# Mutations in a minibinder against a Strongyloidea PID domain-containing protein

The target was a PID domain-containing protein from Strongyloidea.

Target sequence: MDFTFSTCYLGDTKVRFFERFDSHNNVTHESYRSNEENVVDQIENAQIDGILPVEANELQKVNVRVSKHGVWISRNVDSTTVDRIPLVNIVFSLAYDDGFNKYNVAMVVKARQYEPEYKCHVFQCNSLREADEFLRKIDHLFDSVVDTIERREAEECEWVDV

Starting binder sequence: SREEIVREIRKVLRKIIKILLKYNKYLLRNAAMALEMLRESMKTGDFGEVIRFLEFFAKDTKAAAKQHPPSPDIEELEELTDELEELTEELRRQ

Co-folded model of the target and the binder:
């Protein structure tokens, strides 16, 4: 089922990112900083450097469509596509408080399917609830993908074994 | 035959999926894509793209696994990715 909502889009920026193997184990004895801290630091540095705005203007409103195919970002004013991000390219997401009563959602994606190059899309939500709902919808799609894999592979195993 | 090689690749991918489920569901995205691409390649007869993707997947999975301390799951995962590489090369030669 598709989920569509409006938000503001600050843009994207290249980020360094390390995909962690075990998401349930936050013990990072080799690393002092979490993935969340590293991503937020890079976003804030991009804002200081003028690569990303700190505040979205009215022309940066977007519609975000979250579906089993991924995340589709389109401009609110004319529906032109900003980006279409396959679900398989999404590697990390978080919400954070920008310190100015805005709640940003950062979504880290592989810039190219076969390359170890990452970028981060940054959305500016008007409330914590909007940011949390966005993250929940992305997380729900990943849960749905896991369920689909389990169902399809059970069906495929029976079919292949015949 | 090609069908037999694909069947073995699917078995290896299913075993990899079972391991990855224990750790990080974001890591499953590539295995899910590999299974879908194999389905499409079986319909079309064109295996060029899926072979390139499987090579990438095996290397990417090994790199991610090396972040984790050694364990039976990691050892099995490394064996499975090695097997996947071998099967992918066999598929290329078809």
């Amino acid at each position: 089922m598709d989920f569509t909502f409006s938000t503001c889009y600050l843009g994207d920026t290249k980020v360094r990112f390390f995909e962690r193997f075990d998401s349930h184990n936050n013990v990072t004895h080799e690393s002092y900083r979490s993935n969340e801290e590293n991503v937020v630091d890079q976003i804030e540095n991009a804002q200081i450097d003028g690569i990303l705005p700190v505040e979205a203007n009215e022309l940066q409103k977007v519609n975000v469509r979250v579906s089993k195919h991924g995340v589709w970002i389109s401009r609110n004013v004319d529906s032109t596509t900003v980006d279409r991000i396959p679900l398989v390219n999404i590697v990390f997401s978080l919400a954070y408080d920008d310190g100015f009563n805005k709640y940003n959602v950062a979504m880290v994606v592989k810039a190219r399917q076969y390359e170890p190059e990452y970028k981060c899309h940054v959305f500016q939500c008007n409330s914590l609830r909007e940011a949390d709902e966005f993250l929940r919808k992305i997380d729900h799609l990943f849960d749905s993908v896991v369920d689909t894999i389990e169902r399809r592979e059970a069906e495929e195993c029976e079919w292949v074994d015949v | 035959s090609r069908e037999e090689i694909v069947r073995e690749i699917r078995k290896v991918l299913r075993k990899i999926i079972k391991i990855l489920l224990k750790y990080n569901k974001y890591l499953l995205r590539n295995a899910a894509m590999a299974l879908e691409m194999l389905r499409e390649s079986m319909k079309t007869g064109d295996f060029g793209e899926v072979i390139r993707f499987l090579e990438f997947f095996a290397k990417d999975t090994k790199a991610a696994a090396k972040q984790h301390p050694p364990s039976p799951d990691i050892e099995e995962l490394e064996e499975l990715t090695d097997e996947l590489e071998e099967l992918t090369e066999e598929l290329r030669r078809q």

All structures and binding outcomes below were computed, and none was measured.

## Y26→S and Q67→E

With Y26→S and Q67→E, predicted binding came out weaker than for the starting binder, which remained the reference. Y26 in helix 2 had rested against target I90, V91, F92 and F142 and hydrogen-bonded to S93, while Q67 in helix 3 had bonded to the target backbone at E19 and F21. The candidate could not be placed reliably. Losing the aromatic ring plausibly cost hydrophobic packing, although neither mutation was tested alone.

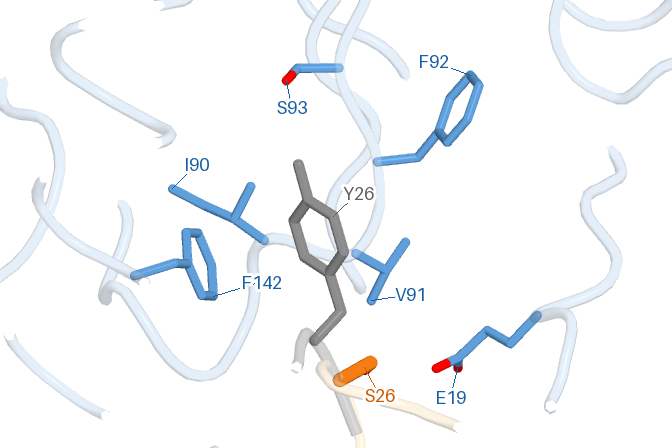
Y26→S overlaid on the reference pose near target I90, F92 and F142, with the old side chain gray, the new one orange and target residues blue. Throughout, dashed lines are the polar contacts of just the one model drawn; the text counts only contacts that most of the models share.

## D60→E

With D60→E, the modelled association seemed to improve, and this candidate became the reference. In helix 3, D60 had formed a salt bridge with target K110 but lay near the negatively charged target E19. E60 made no stable contact. Its extra methylene may have eased the repulsion by letting the carboxylate move away.

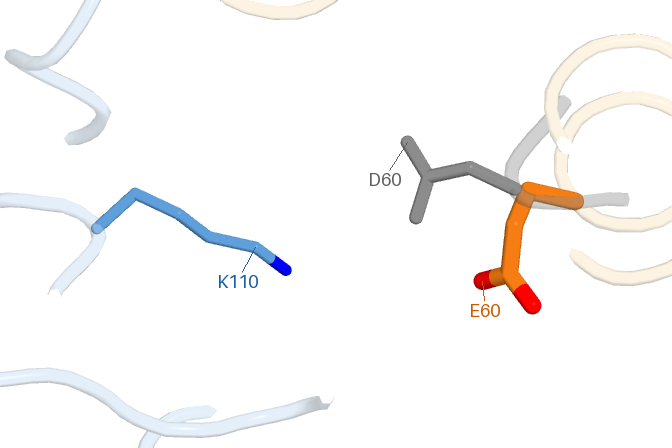
D60→E beside target K110.

## N24→D and K25→R

Grafting N24→D and K25→R onto the reference greatly loosened its predicted grip. Loop residue N24 had touched target S23 and hydrogen-bonded to the backbone of target R20, while K25 in helix 2 had paired with target D139 and D143. No dependable pose emerged. Arginine retained the positive charge, whereas aspartate removed a hydrogen-bond donor and added negative charge, a possible cause of the loss.

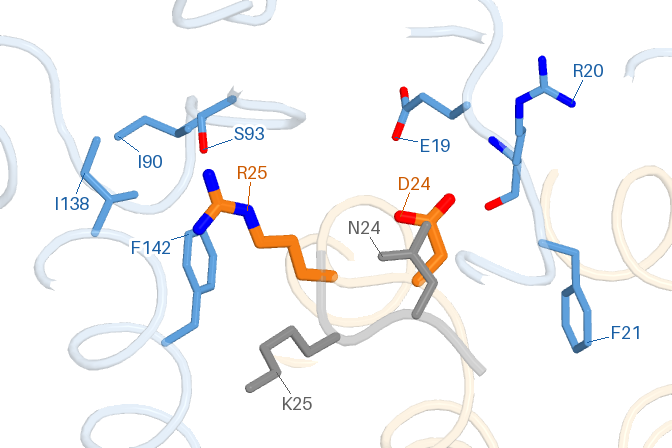
N24→D and K25→R overlaid on the reference pose near target E19, R20 and F142.

## E49→D

Our calculations indicated that E49→D disfavored complex formation. E49 in helix 3 had only grazed target Y114, and the candidate's placement was uncertain. Shortening this acidic side chain was costly, but that marginal contact did not explain why.

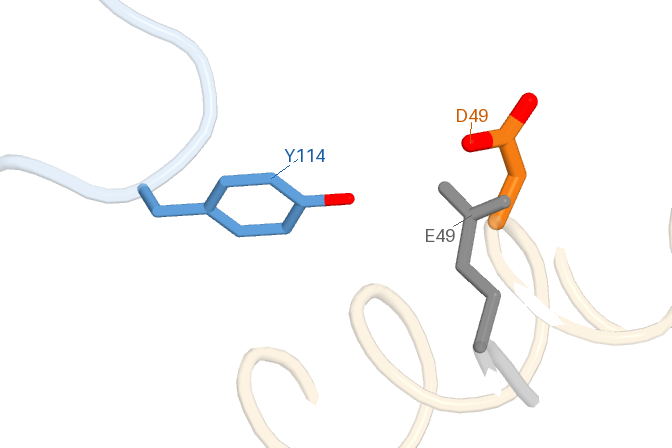
E49→D beside target Y114.

## R52→I, A65→L and Q67→N

With R52→I, A65→L and Q67→N, all in helix 3, computed binding was far weaker than for the reference. R52 had leaned on target Y114, A65 had brushed target F21, and Q67 had contacted the target's F18–F21 loop. Reduced reach at 52 or 67, or crowding at 65, could have contributed, but no reliable model distinguished these possibilities.

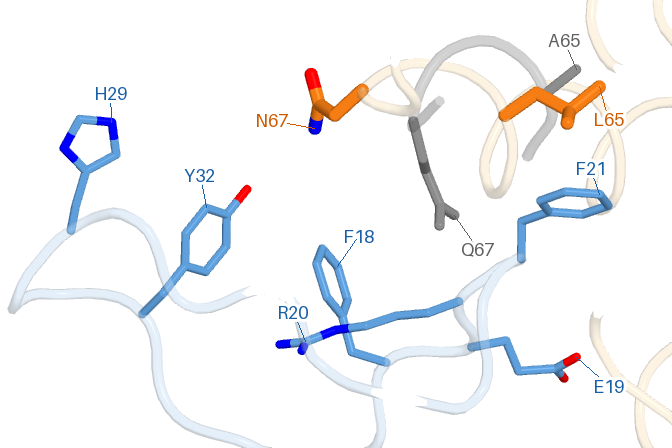
Q67→N and A65→L near target F18, E19, R20 and F21.

## L20→S, K25→R and I74→N

With L20→S, K25→R and I74→N, the predicted association seemed to deteriorate. L20 in helix 1 and I74 in helix 4 had both packed against target F21, and K25 had paired with two target aspartates. The new contacts were unresolved, but the polar replacements may have suited the aromatic ring poorly.

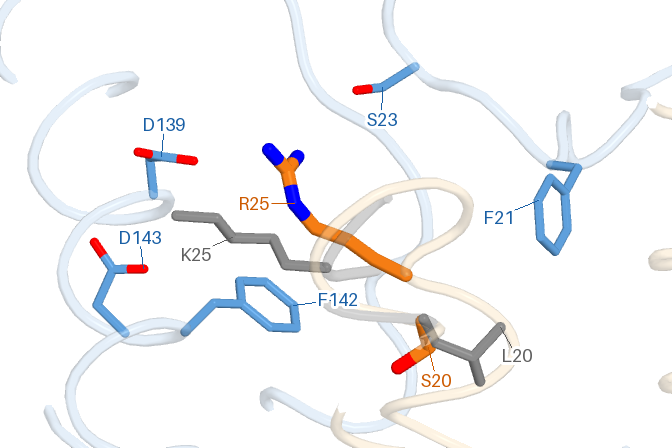
K25→R and L20→S overlaid on the reference pose near target F21, D139 and D143.

## K25→R and A64→V

Adding K25→R and A64→V to the reference sharply weakened its modelled hold. K25 had bridged target D139 and D143, and A64 in helix 3 had sat against target F21. Branched valine may have been too bulky there, although the candidate gave no trustworthy geometry to confirm this.

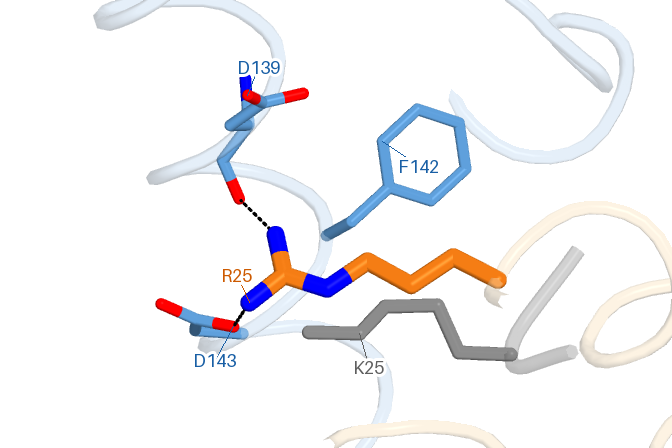
K25→R near target D139, F142 and D143.

## I17→E, E49→Q and F56→Y

The calculations indicated that I17→E, E49→Q and F56→Y strongly disfavored complex formation. I17 in helix 1 had lightly touched target I149. In helix 3, F56 had packed against target Y114, which E49 only skimmed. Two hydrophobic side chains became more polar and E49 lost its charge, but without a settled pose the cause remained open.

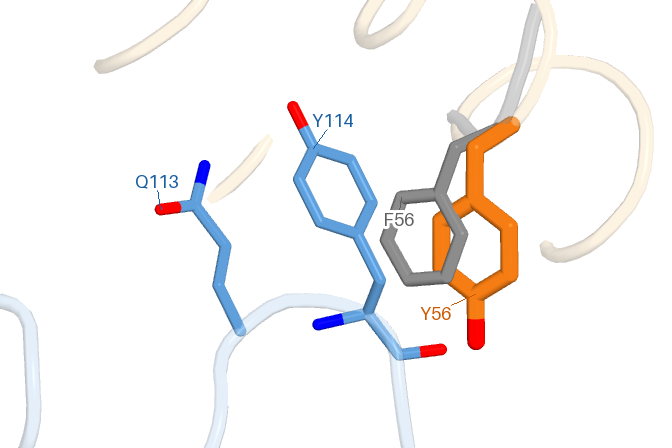
F56→Y overlaid on the reference pose near target Q113 and Y114.

## R7→K and L35→V

With R7→K and L35→V, predicted binding fell below that of the reference. R7 in helix 1 had made only glancing contact with target V160, as had L35 in helix 2 with target I149 and E153. Both replacements were conservative but shorter. The candidate's position was poorly defined, and these light contacts did not account for the decline.

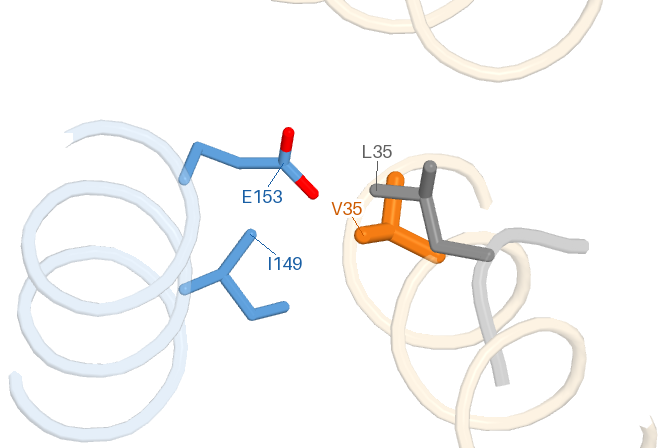
L35→V near target I149 and E153.

## L21→K, L28→A and R39→K

With L21→K, L28→A and R39→K, the computed association appeared to strengthen, and all three were carried forward. In helix 1, K21 kept leucine's contact with target V146 and added salt bridges to target D147 and E150. Lysine's hydrocarbon stem and charged tip probably suited this boundary between nonpolar and acidic surface. In helix 2, A28 gave up most of leucine's contact with target V146, while K39 kept salt bridges to target E153 and E156 and, in this model, avoided the positively charged target R152.

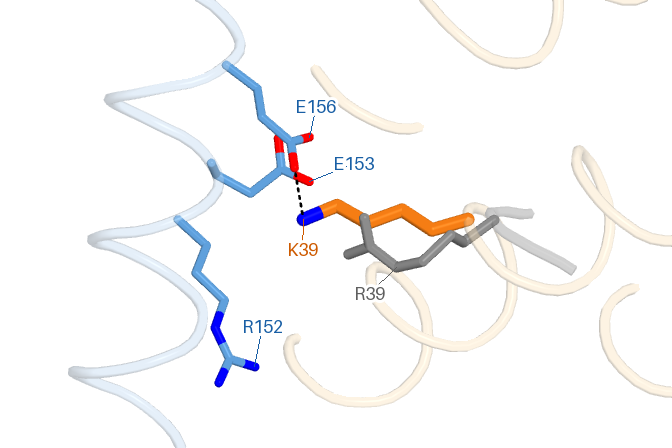
R39→K near target R152, E153 and E156.

## Y26→I, A32→R and A64→Q

Grafting Y26→I, A32→R and A64→Q onto the new reference greatly loosened its predicted grip. Y26 had occupied the hydrophobic patch around target F92, A32 in helix 2 had met target V146 and I149, and A64 had adjoined the target's E19–F21 loop. No credible arrangement was obtained. Both removing the ring and replacing closely packed alanines with long polar side chains were plausible liabilities.

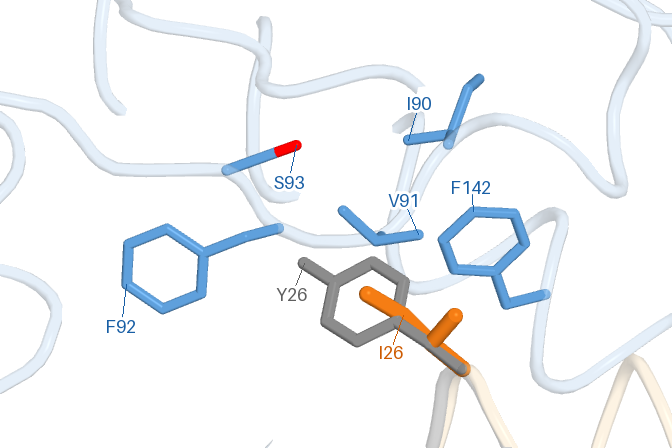
Y26→I overlaid on the reference pose near target I90, F92 and F142.

## I17→A and F53→Y

Our calculations indicated that I17→A and F53→Y made complex formation much less favorable. I17 had contacted target E150, and F53 in helix 3 had lain against target Y114. Alanine may have lost packing, or the added hydroxyl may have fitted poorly, but the new interface was too uncertain to tell.

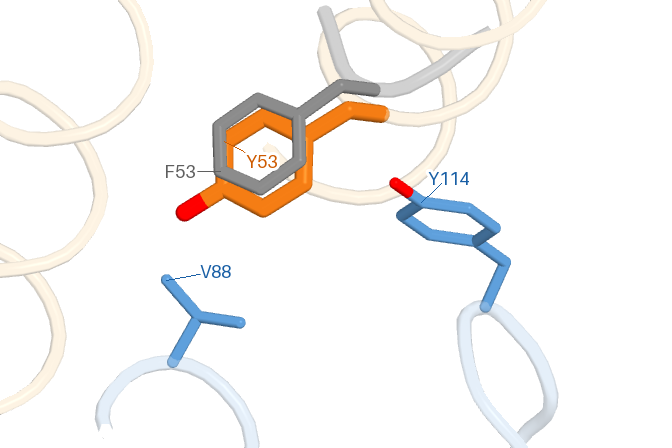
F53→Y near target V88 and Y114.

## N24→M, A28→M and F56→E

With N24→M, A28→M and F56→E, modelled binding came out far weaker than for the reference. N24 had hydrogen-bonded to target E19 and R20, A28 had grazed target V146, and F56 had covered target K110, Y114 and E115. The candidate could not be positioned with confidence. M24 could not replace those hydrogen bonds, M28 added bulk, and E56 may have repelled target E115.

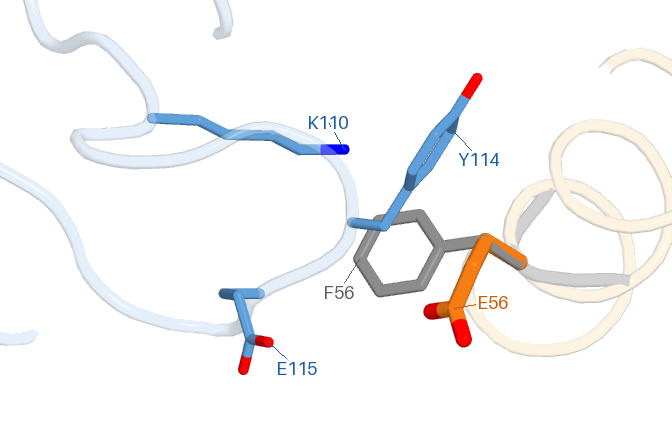
F56→E overlaid on the reference pose near target K110, Y114 and E115.

## R29→Y and P69→T

With R29→Y and P69→T, the predicted association seemed to improve greatly, making this candidate the reference. R29 in helix 2 had touched target L87, V88 and F142 and hydrogen-bonded to the target backbone. Y29 lost those bonds but extended the packing to target V145 and V146, suggesting that a ring suited this hydrophobic surface better than a charge. Loop residue P69 had skimmed target N26, and T69 made no lasting contact, though an indirect contribution remained possible. Elsewhere, binder K25 gained a salt bridge to target D143, while binder L20 and Y23 left target F21.

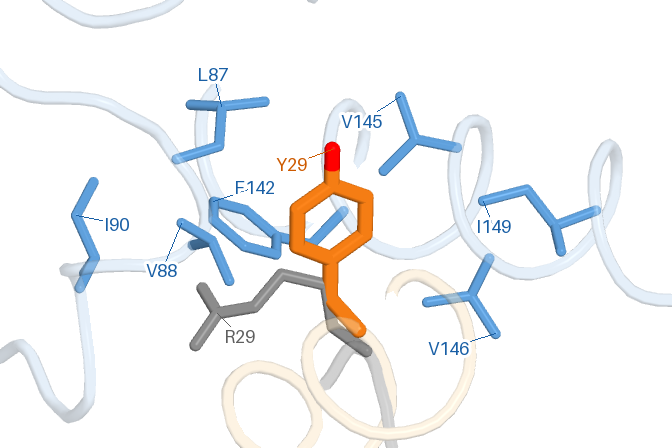
R29→Y among target L87, V88, F142, V145 and V146.

## K21→R, F53→V and Q67→R

Introducing K21→R, F53→V and Q67→R loosened the reference's computed hold. R21 preserved both salt bridges but lost packing against target E150. V53 touched target Y114 but no longer V88, and R67 lost glutamine's hydrogen bond to target N35. Binder K25 also lost its bridge to target D143, so several small losses may have accumulated.

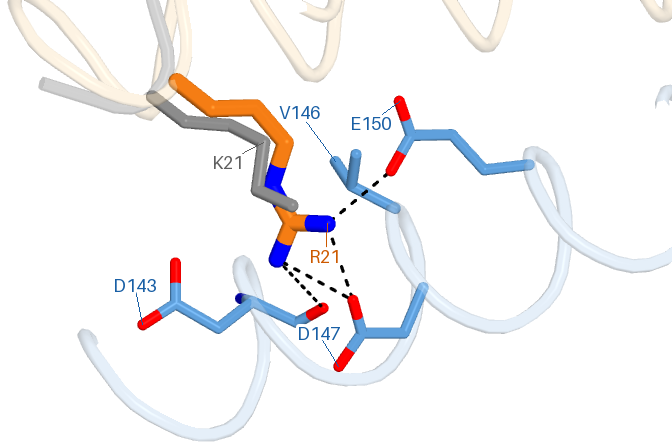
K21→R near target V146, D147 and E150.

## K25→R, Y29→F and Q67→M

The calculations indicated that K25→R, Y29→F and Q67→M were together about neutral toward complex formation, and the reference was retained. R25 kept both salt bridges, suggesting that arginine alone did not explain the earlier losses. F29 reproduced tyrosine's packing, implying that the hydroxyl was dispensable. M67 exchanged glutamine's hydrogen bonds for broader packing along target F18–R20.

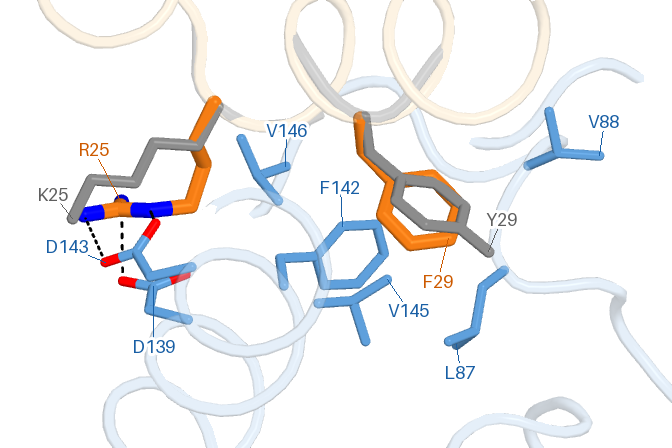
Y29→F and K25→R near target L87, D139, F142 and D143.

## A28→Y, E49→F and T69→W

With A28→Y, E49→F and T69→W, predicted binding was far weaker than for the reference. Y28 reached target V146 and E150, while binder K21 lost its packing on both and its bridge to target D147, suggesting that the ring displaced it. F49 forfeited the hydrogen bonds that E49 now made to target Q113 and Y114. W69, like threonine, found no stable partner.

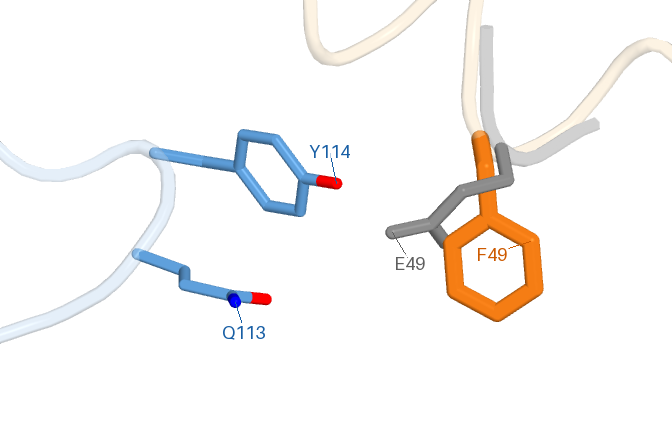
E49→F near target Q113 and Y114.

## Final design

The best design carried L21→K, L28→A, R29→Y, R39→K, D60→E and P69→T. It was predicted to bind far better than the starting binder, with a confidently modelled interface.

Final sequence: SREEIVREIRKVLRKIIKILKKYNKYLAYNAAMALEMLKESMKTGDFGEVIRFLEFFAKETKAAAKQHTPSPDIEELEELTDELEELTEELRRQ

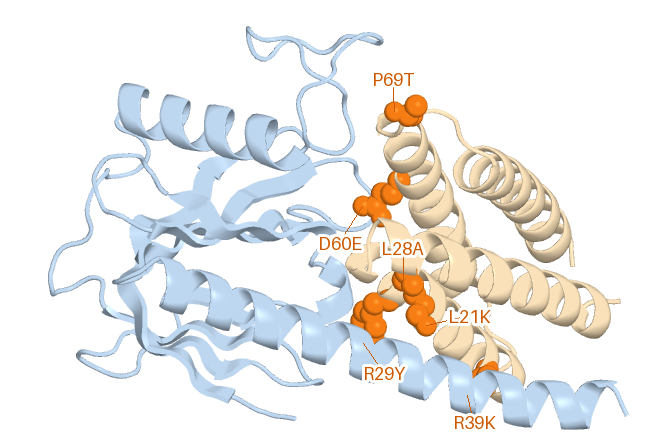
The final complex, with the target pale blue, the binder pale orange and side chains differing from the start as orange spheres.

## What the predictions favored

The predictions favored aromatic rings at binder positions 26 and 29, against the hydrophobic surface around target L87, V88, F92 and F142. Either tyrosine or phenylalanine appeared to serve at 29. Positive side chains at binder positions 10, 14, 21, 25 and 39 complemented the acidic target helix from D139 to E156.

In binder helix 3, the favored arrangement placed E49, R52, F53 and F56 around target Y114. Glutamate outperformed aspartate at both 49 and 60, the only positions tested singly, and in the final model E60 engaged target F18, K110 and Y118.

The predictions argued against removing the rings at binder positions 26 and 53, adding polarity at 53 or 56, and enlarging the alanines at 28, 32 and 64, although each of these cautions rested on mutations made in combination.